We start with a 94-residue minibinder that lays its first two helices against a largely helical surface of its target, an XRE family transcriptional regulator from Coprococcus.

The target sequence: MNSVIIGQRIKDARKSMNLTQKELGYLIYADGKYISRLENGGSLPSLKRLVLLSRVLNRTCDYFIWDIDVMEEDVTPREEIVIRDEQERKLLQLWREIC

The starting binder: SSEEEELARVMKELKEFLELAYDYAKFLREKDPELARRHARGAMRFALFWLRQNGHYHLYPPLIELLEEMKERVEASSSSSSRSRRRARRRSHH

A model of the two together, with the target as the first chain:
Amino acid sequence: MNSVIIGQRIKDARKSMNLTQKELGYLIYADGKYISRLENGGSLPSLKRLVLLSRVLNRTCDYFIWDIDVMEEDVTPREEIVIRDEQERKLLQLWREIC
Amino acid sequence: SSEEEELARVMKELKEFLELAYDYAKFLREKDPELARRHARGAMRFALFWLRQNGHYHLYPPLIELLEEMKERVEASSSSSSRSRRRARRRSHH
Repeated sequence: MNSVIIGQRIKDARKSMNLTQKELGYLIYADGKYISRLENGGSLPSLKRLVLLSRVLNRTCDYFIWDIDVMEEDVTPREEIVIRDEQERKLLQLWREIC
Repeated sequence: SSEEEELARVMKELKEFLELAYDYAKFLREKDPELARRHARGAMRFALFWLRQNGHYHLYPPLIELLEEMKERVEASSSSSSRSRRRARRRSHH
């Protein structure tokens, strides 16, 4: 299961930094029980907590998901969704500049 | 309706995530552009995965388009990879 794979990667990174589950939980504004649930594949981190994990564990977001298939084979092209929010357009443009 | 409220919440969380991940990618780019690109790609792929797992398939297309655009740029760079072949050996990340 993909959540088990991501959880194991969180666990491996935590151990490489010699952190307990309680210590990692504290650093991302959660607790050790939450970390245990993530590491066992019982849930996925929220998007905000993924960023905190990435920074605290000194790993890119790619580290957690690099070989997981996130794209549907059957995704039919749809008409382009016009991005109407200027803030969203600006954000996506900034992301394009990174790449 | 409660569906509209849920969509607004999900979009807000997604935008906040992309902003925060962008800030980190920008920091990484100062030291290691390849690492920043990997982080950016991973962040977008995780967002797609997260949306999919939470049943928000209708929010895929803008992110899929961006990921495809990034993939095409990487492939074009790889095929014309006569430029800057120096491997970035240092990652100045705290």

Every structure and outcome here is computed, and none is measured.

On the binder's first helix, L14, F17 and L20 cover a hydrophobic patch formed by the target's L47, L50 and V51, while L18 and Y22 reach the target's W95 and I98. On the second helix, F46 joins that patch and F49 nestles among target residues including I6, L44 and I65. Each trial mutates the best binder so far, which we call the incumbent.

The first trial is L to D at position 18, and this binder should bind less avidly than the incumbent. The aspartate still meets the target's W95, but a charge is probably a poor partner for that ring. The binder's Y22 also loses the target's I98.

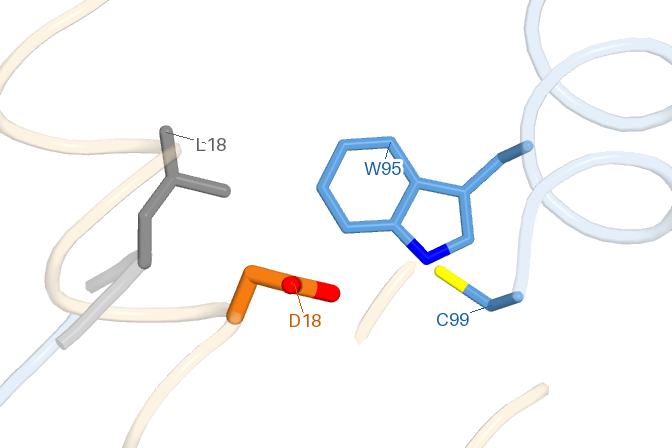
L to D at position 18, with the old side chain gray, the new one orange, and the target's W95 and C99 blue. The close-ups each come from a single predicted structure, whose polar contacts are dashed; the text follows the consensus of the predictions, so the two can differ.

Next, L to R at position 67 seems to hurt predicted binding. This third-helix residue had no lasting contact and now reaches the target's M71. Contacts are only gained, so they do not explain the decline.

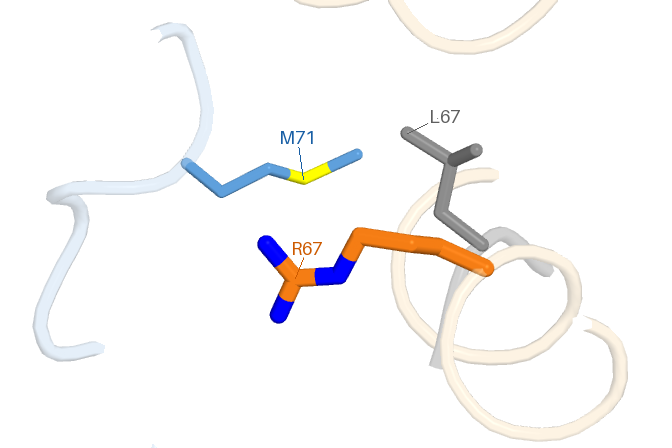
L to R at position 67, with the target's M71.

Now we take L to K at position 18, A to I at position 21 and A to L at position 43. The computed verdict is an impaired binder. I21 settles against the target's W95, and L43 adds the target's V51, but K18 lets go of W95. A charge at 18 may again be the trouble, though we cannot separate the mutations.

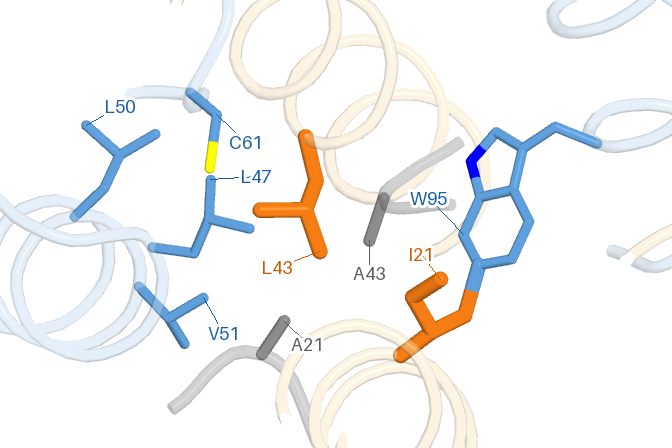
A to L at position 43 and A to I at position 21, with the target's V51, C61 and W95.

With E to Y at position 16, the model suggests that affinity stays about where it was. A salt bridge to the target's K48 disappears without replacement, so it apparently contributes little.

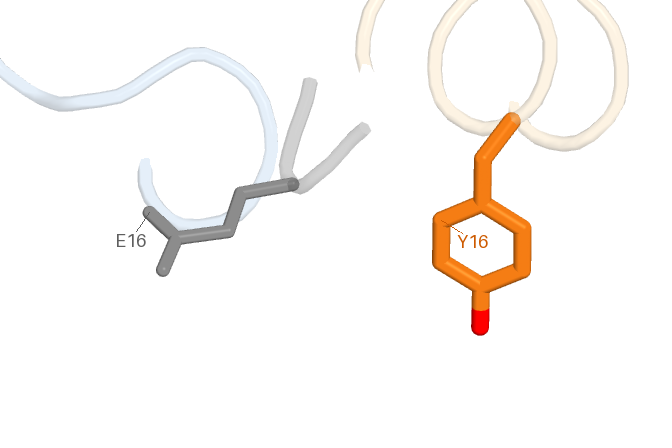
E to Y at position 16, with no target residue near enough to draw.

Combine K to R at position 15, R to E at position 45 and E to D at position 69, and the binder is expected to associate less readily. The pose moves, R15 pairs with the target's D85 and E88, and the binder's D69 stays out of contact. Position 45 loses its hydrogen bonds to the target backbone at I65, W66 and I68, which a charged glutamate cannot donate.

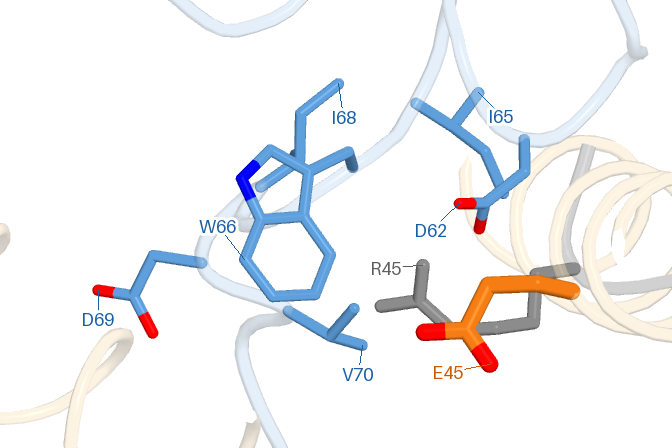
R to E at position 45, with the target's D62, I65, W66 and I68.

The thing to know about L to M at position 14, K to Y at position 15 and G to M at position 42 is that together they greatly weaken the predicted interaction. M14 keeps the target's L47, and Y15 finds no partner. M42 meets the target's I65 while nearby binder residues lose contacts with the target's T60 and C61, perhaps because the bulk props the helix away.

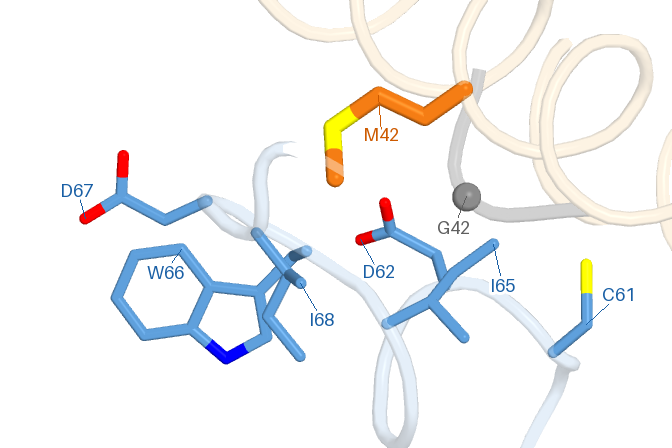
G to M at position 42, with the target's C61, D62 and I65.

The binder with E to R at position 65 should bind about as avidly as the incumbent. Neither side chain holds the target, which probably explains why reversing the charge is tolerated.

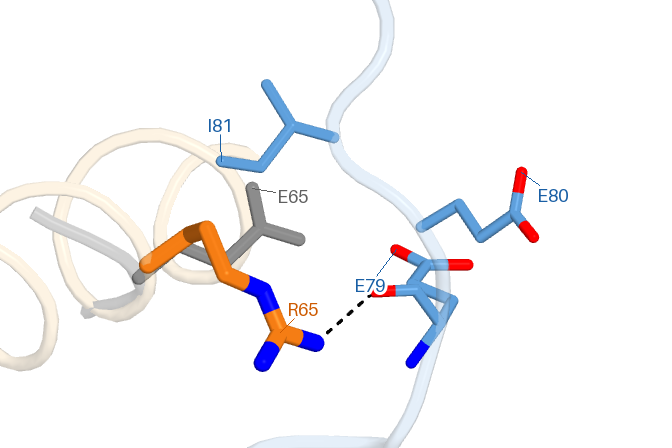
E to R at position 65, with the target's E79, E80 and I81.

Y to V at position 24 appears, in the prediction, to hurt. The tyrosine ring lay against the target's R55, and valine seems too short to reach it.

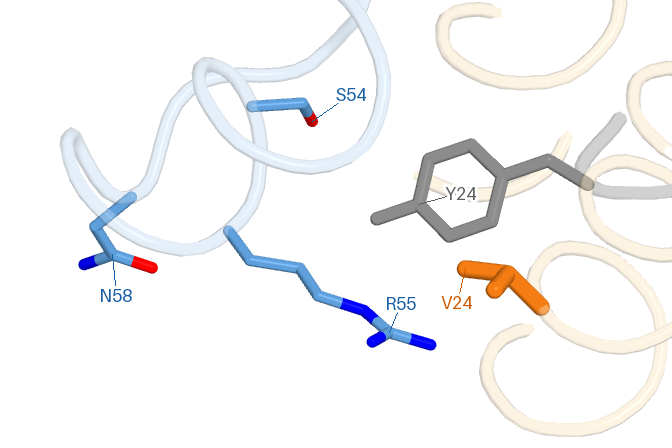
Y to V at position 24, with the target's S54, R55 and N58.

For E to S at position 19, G to N at position 42 and H to N at position 93, the predicted verdict is a poorer binder. Positions 19 and 93 have no stable contacts, and N42 only grazes the target. Contacts with the target's R55 and T60 vanish, again suggesting crowding at 42 without proving it.

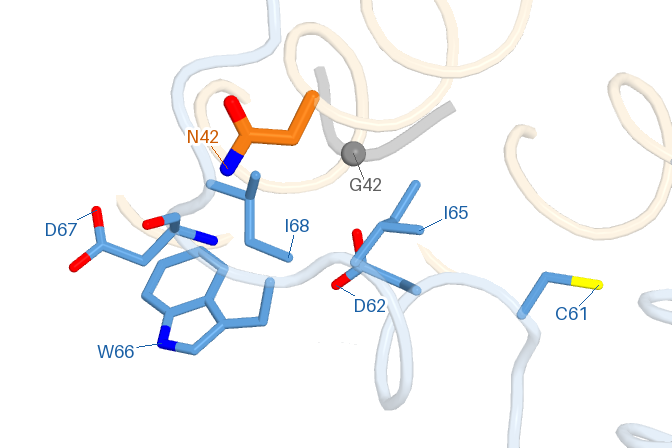
G to N at position 42, with the target's I65, W66, D67 and I68.

The model suggests that A to E at position 43 raises affinity, and this becomes the incumbent. Glutamate rests on the target's C61, as alanine did, but the surroundings adjust. The binder's L20 trades contact with the target's V51 for a backbone hydrogen bond to R55, and the binder's A25 and R45 reach the target's C99 and D62. The gain may come from that resettling.

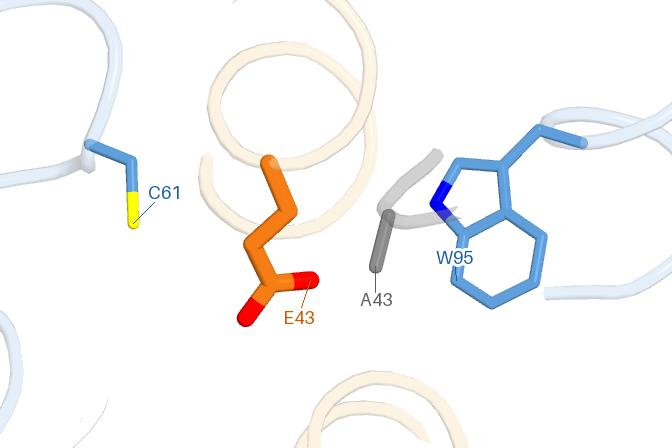
A to E at position 43, with the target's C61 and W95.

Carrying E43 forward, we try L to N at position 14, Y to Q at position 22 and M to F at position 70. This variant is predicted to associate far less readily. N14 and Q22 scarcely reach their former target partners, L47 and I98, and position 70 shifts from the target's W95 to I98. Small amides are probably poor cover for these hydrophobic surfaces.

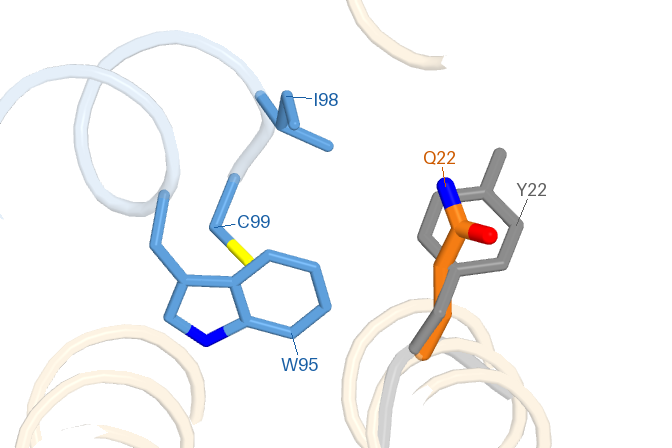
Y to Q at position 22, with the target's W95, I98 and C99.

Together, Y to D at position 24, G to K at position 42 and Y to R at position 60 sharply weaken the modelled interaction. Position 24 leaves the target's R55 for T60, and K42 only brushes the surface. R60 gains a salt bridge to the target's D85 but gives up R84 and E88. Any of the three could contribute.

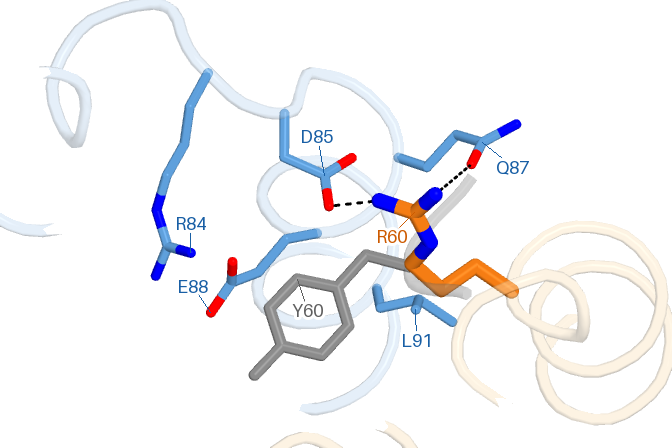
Y to R at position 60, with the target's R84, D85, Q87, E88 and L91.

With F to Y at position 46, L to I at position 48 and Y to F at position 60, the binder should bind more avidly, and all three enter the incumbent. Y46 stays on the target's L47, L50 and I65, and its hydroxyl allows a hydrogen bond to the backbone of P45. I48 adds the target's L91, which F60 also holds despite losing a hydrogen bond to the target's E88. No single mutation can claim the credit.

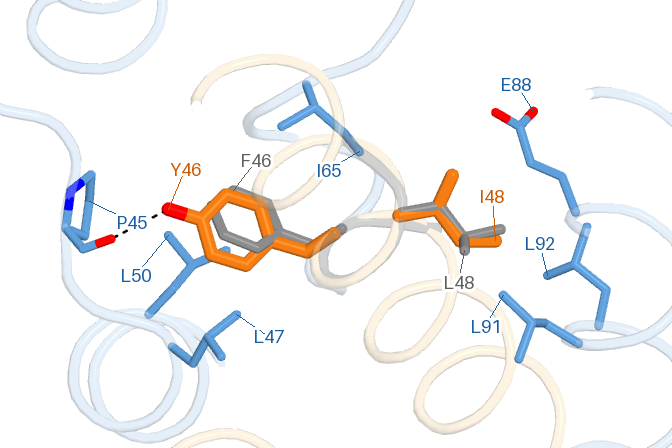
F to Y at position 46 and L to I at position 48, with the target's P45, L47, L91 and L92.

R to G at position 45 seems to hurt predicted binding badly. Arginine lay against the target's D62, whereas glycine hardly reaches the target, and the binder shifts, losing contacts with the target's C99. Glycine may also loosen the helix.

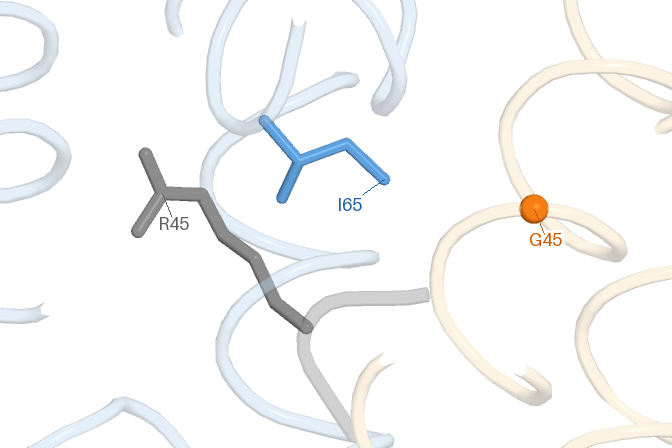
R to G at position 45, with the target's I65.

For L to F at position 20, the computed verdict is a roughly equivalent binder, so leucine stays. The ring adds the target's K48 and L52, but the backbone hydrogen bond to the target's R55 goes, and the effects may cancel.

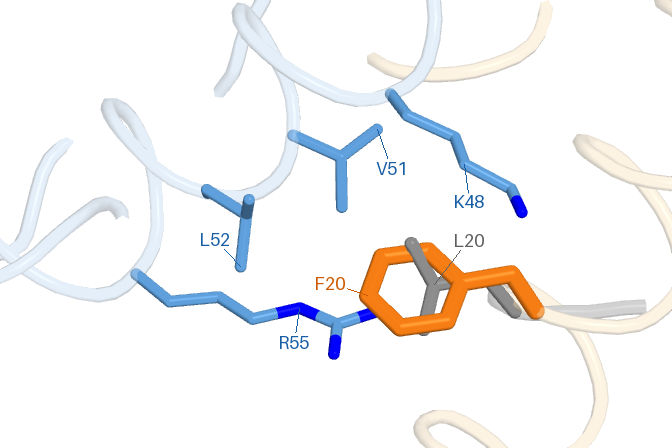
L to F at position 20, with the target's K48, V51, L52 and R55.

The model suggests that R to H at position 38, R to H at position 52 and Q to W at position 53 leave affinity lower. Position 38 remains peripheral. H52 forfeits salt bridges to the target's E72 and E88, and W53 covers more surface but drops a hydrogen bond to the target's N2. The extra packing apparently cannot replace those polar links.

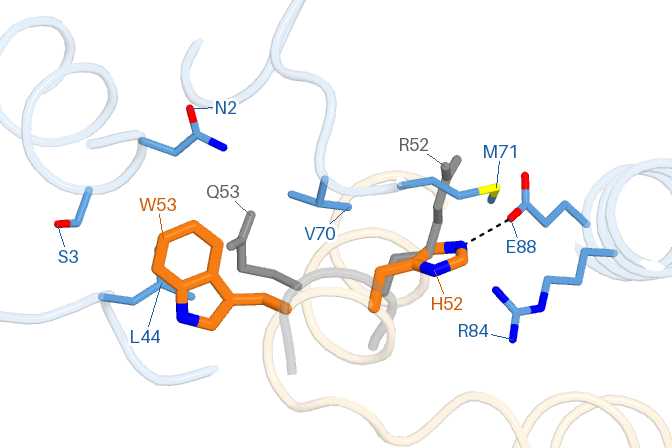
Q to W at position 53 and R to H at position 52, with the target's N2, L44, V70 and E88.

With F to G at position 17, the binder is expected to associate more readily, giving us a new incumbent. The ring's packing against the target's L47 and V51 is gone, but the binder's L18, L20 and A21 now reach the target's L47, L52 and V51, respectively. Removing the bulk plausibly lets the helix sit closer.

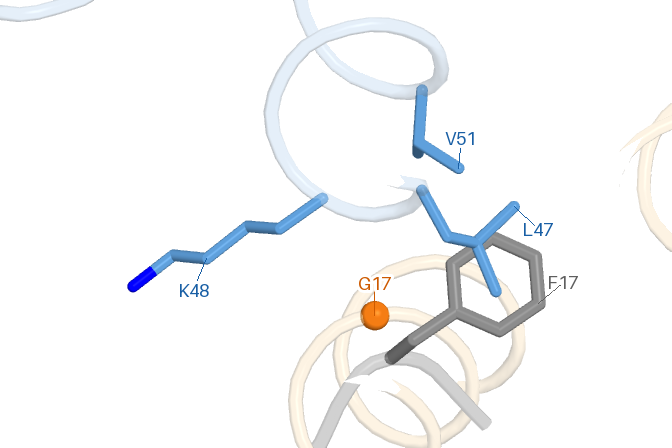
F to G at position 17, with the target's L47, K48 and V51.

The point about Y to D at position 24, now by itself, is that it weakens the predicted interaction. Aspartate forms a salt bridge with the target's R55, but the ring's packing on V51 and R55 is lost, and the binder's H39 and E43 release that arginine. The new ion pair seems to displace a better network.

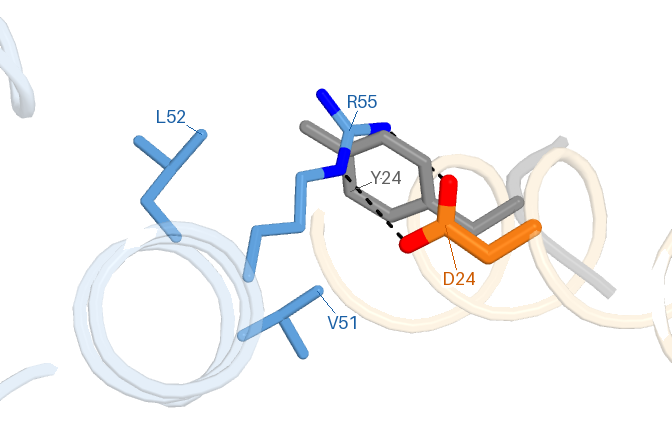
Y to D at position 24, with the target's V51, L52 and R55.

The binder with A to V at position 47 should bind less avidly than the incumbent. Valine presses on the target's L47, which alanine only skimmed, but the binder's L14 loses that residue and F49 loses the target's I65. Even this much extra bulk may act as a wedge.

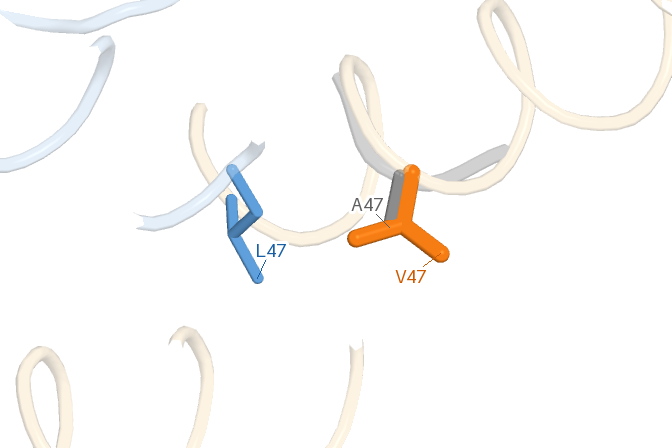
A to V at position 47, with the target's L47.

The best design overall therefore carries G17, E43, Y46, I48 and F60. It is predicted to bind far better than the start, through a confidently modelled interface that includes the third helix.

Its sequence: SSEEEELARVMKELKEGLELAYDYAKFLREKDPELARRHARGEMRYAIFWLRQNGHYHLFPPLIELLEEMKERVEASSSSSSRSRRRARRRSHH

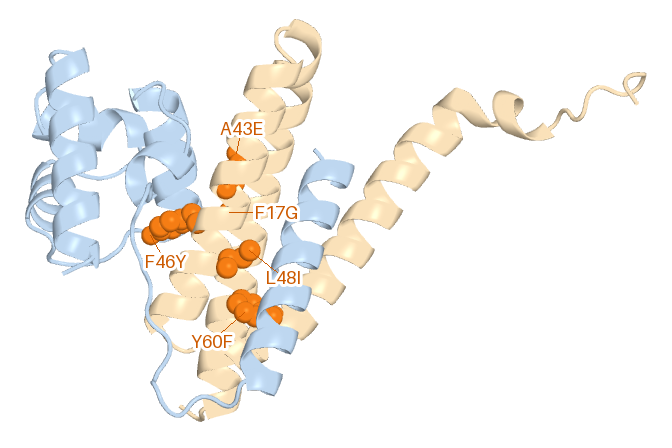
The final complex, with the target pale blue, the binder pale orange, and side chains changed from the start as orange spheres.

So what does this target want? The predictions favor hydrophobic cover in two regions. The binder's L14, L18, L20, A21 and Y46 cover the area around the target's L47 and V51, while its Y22, M44, I48, F60 and L67 cover the stretch from the target's L91 to I98. The binder's aromatic F49 adds packing near the target's I65.

Around these, the predictions favor tyrosine at binder position 24 and glutamate at 43, both meeting the target's R55 in the final model, and arginine at 45 against the target's D62. Less certainly, they favor arginine at 52 and hydrogen-bonding side chains at 46 and 53. They favor small residues at 17, 47 and probably 42. They argue against a charge at 18, a short side chain at 24, stripping the side chain from 45, and bulk that gains a contact at its neighbors' expense.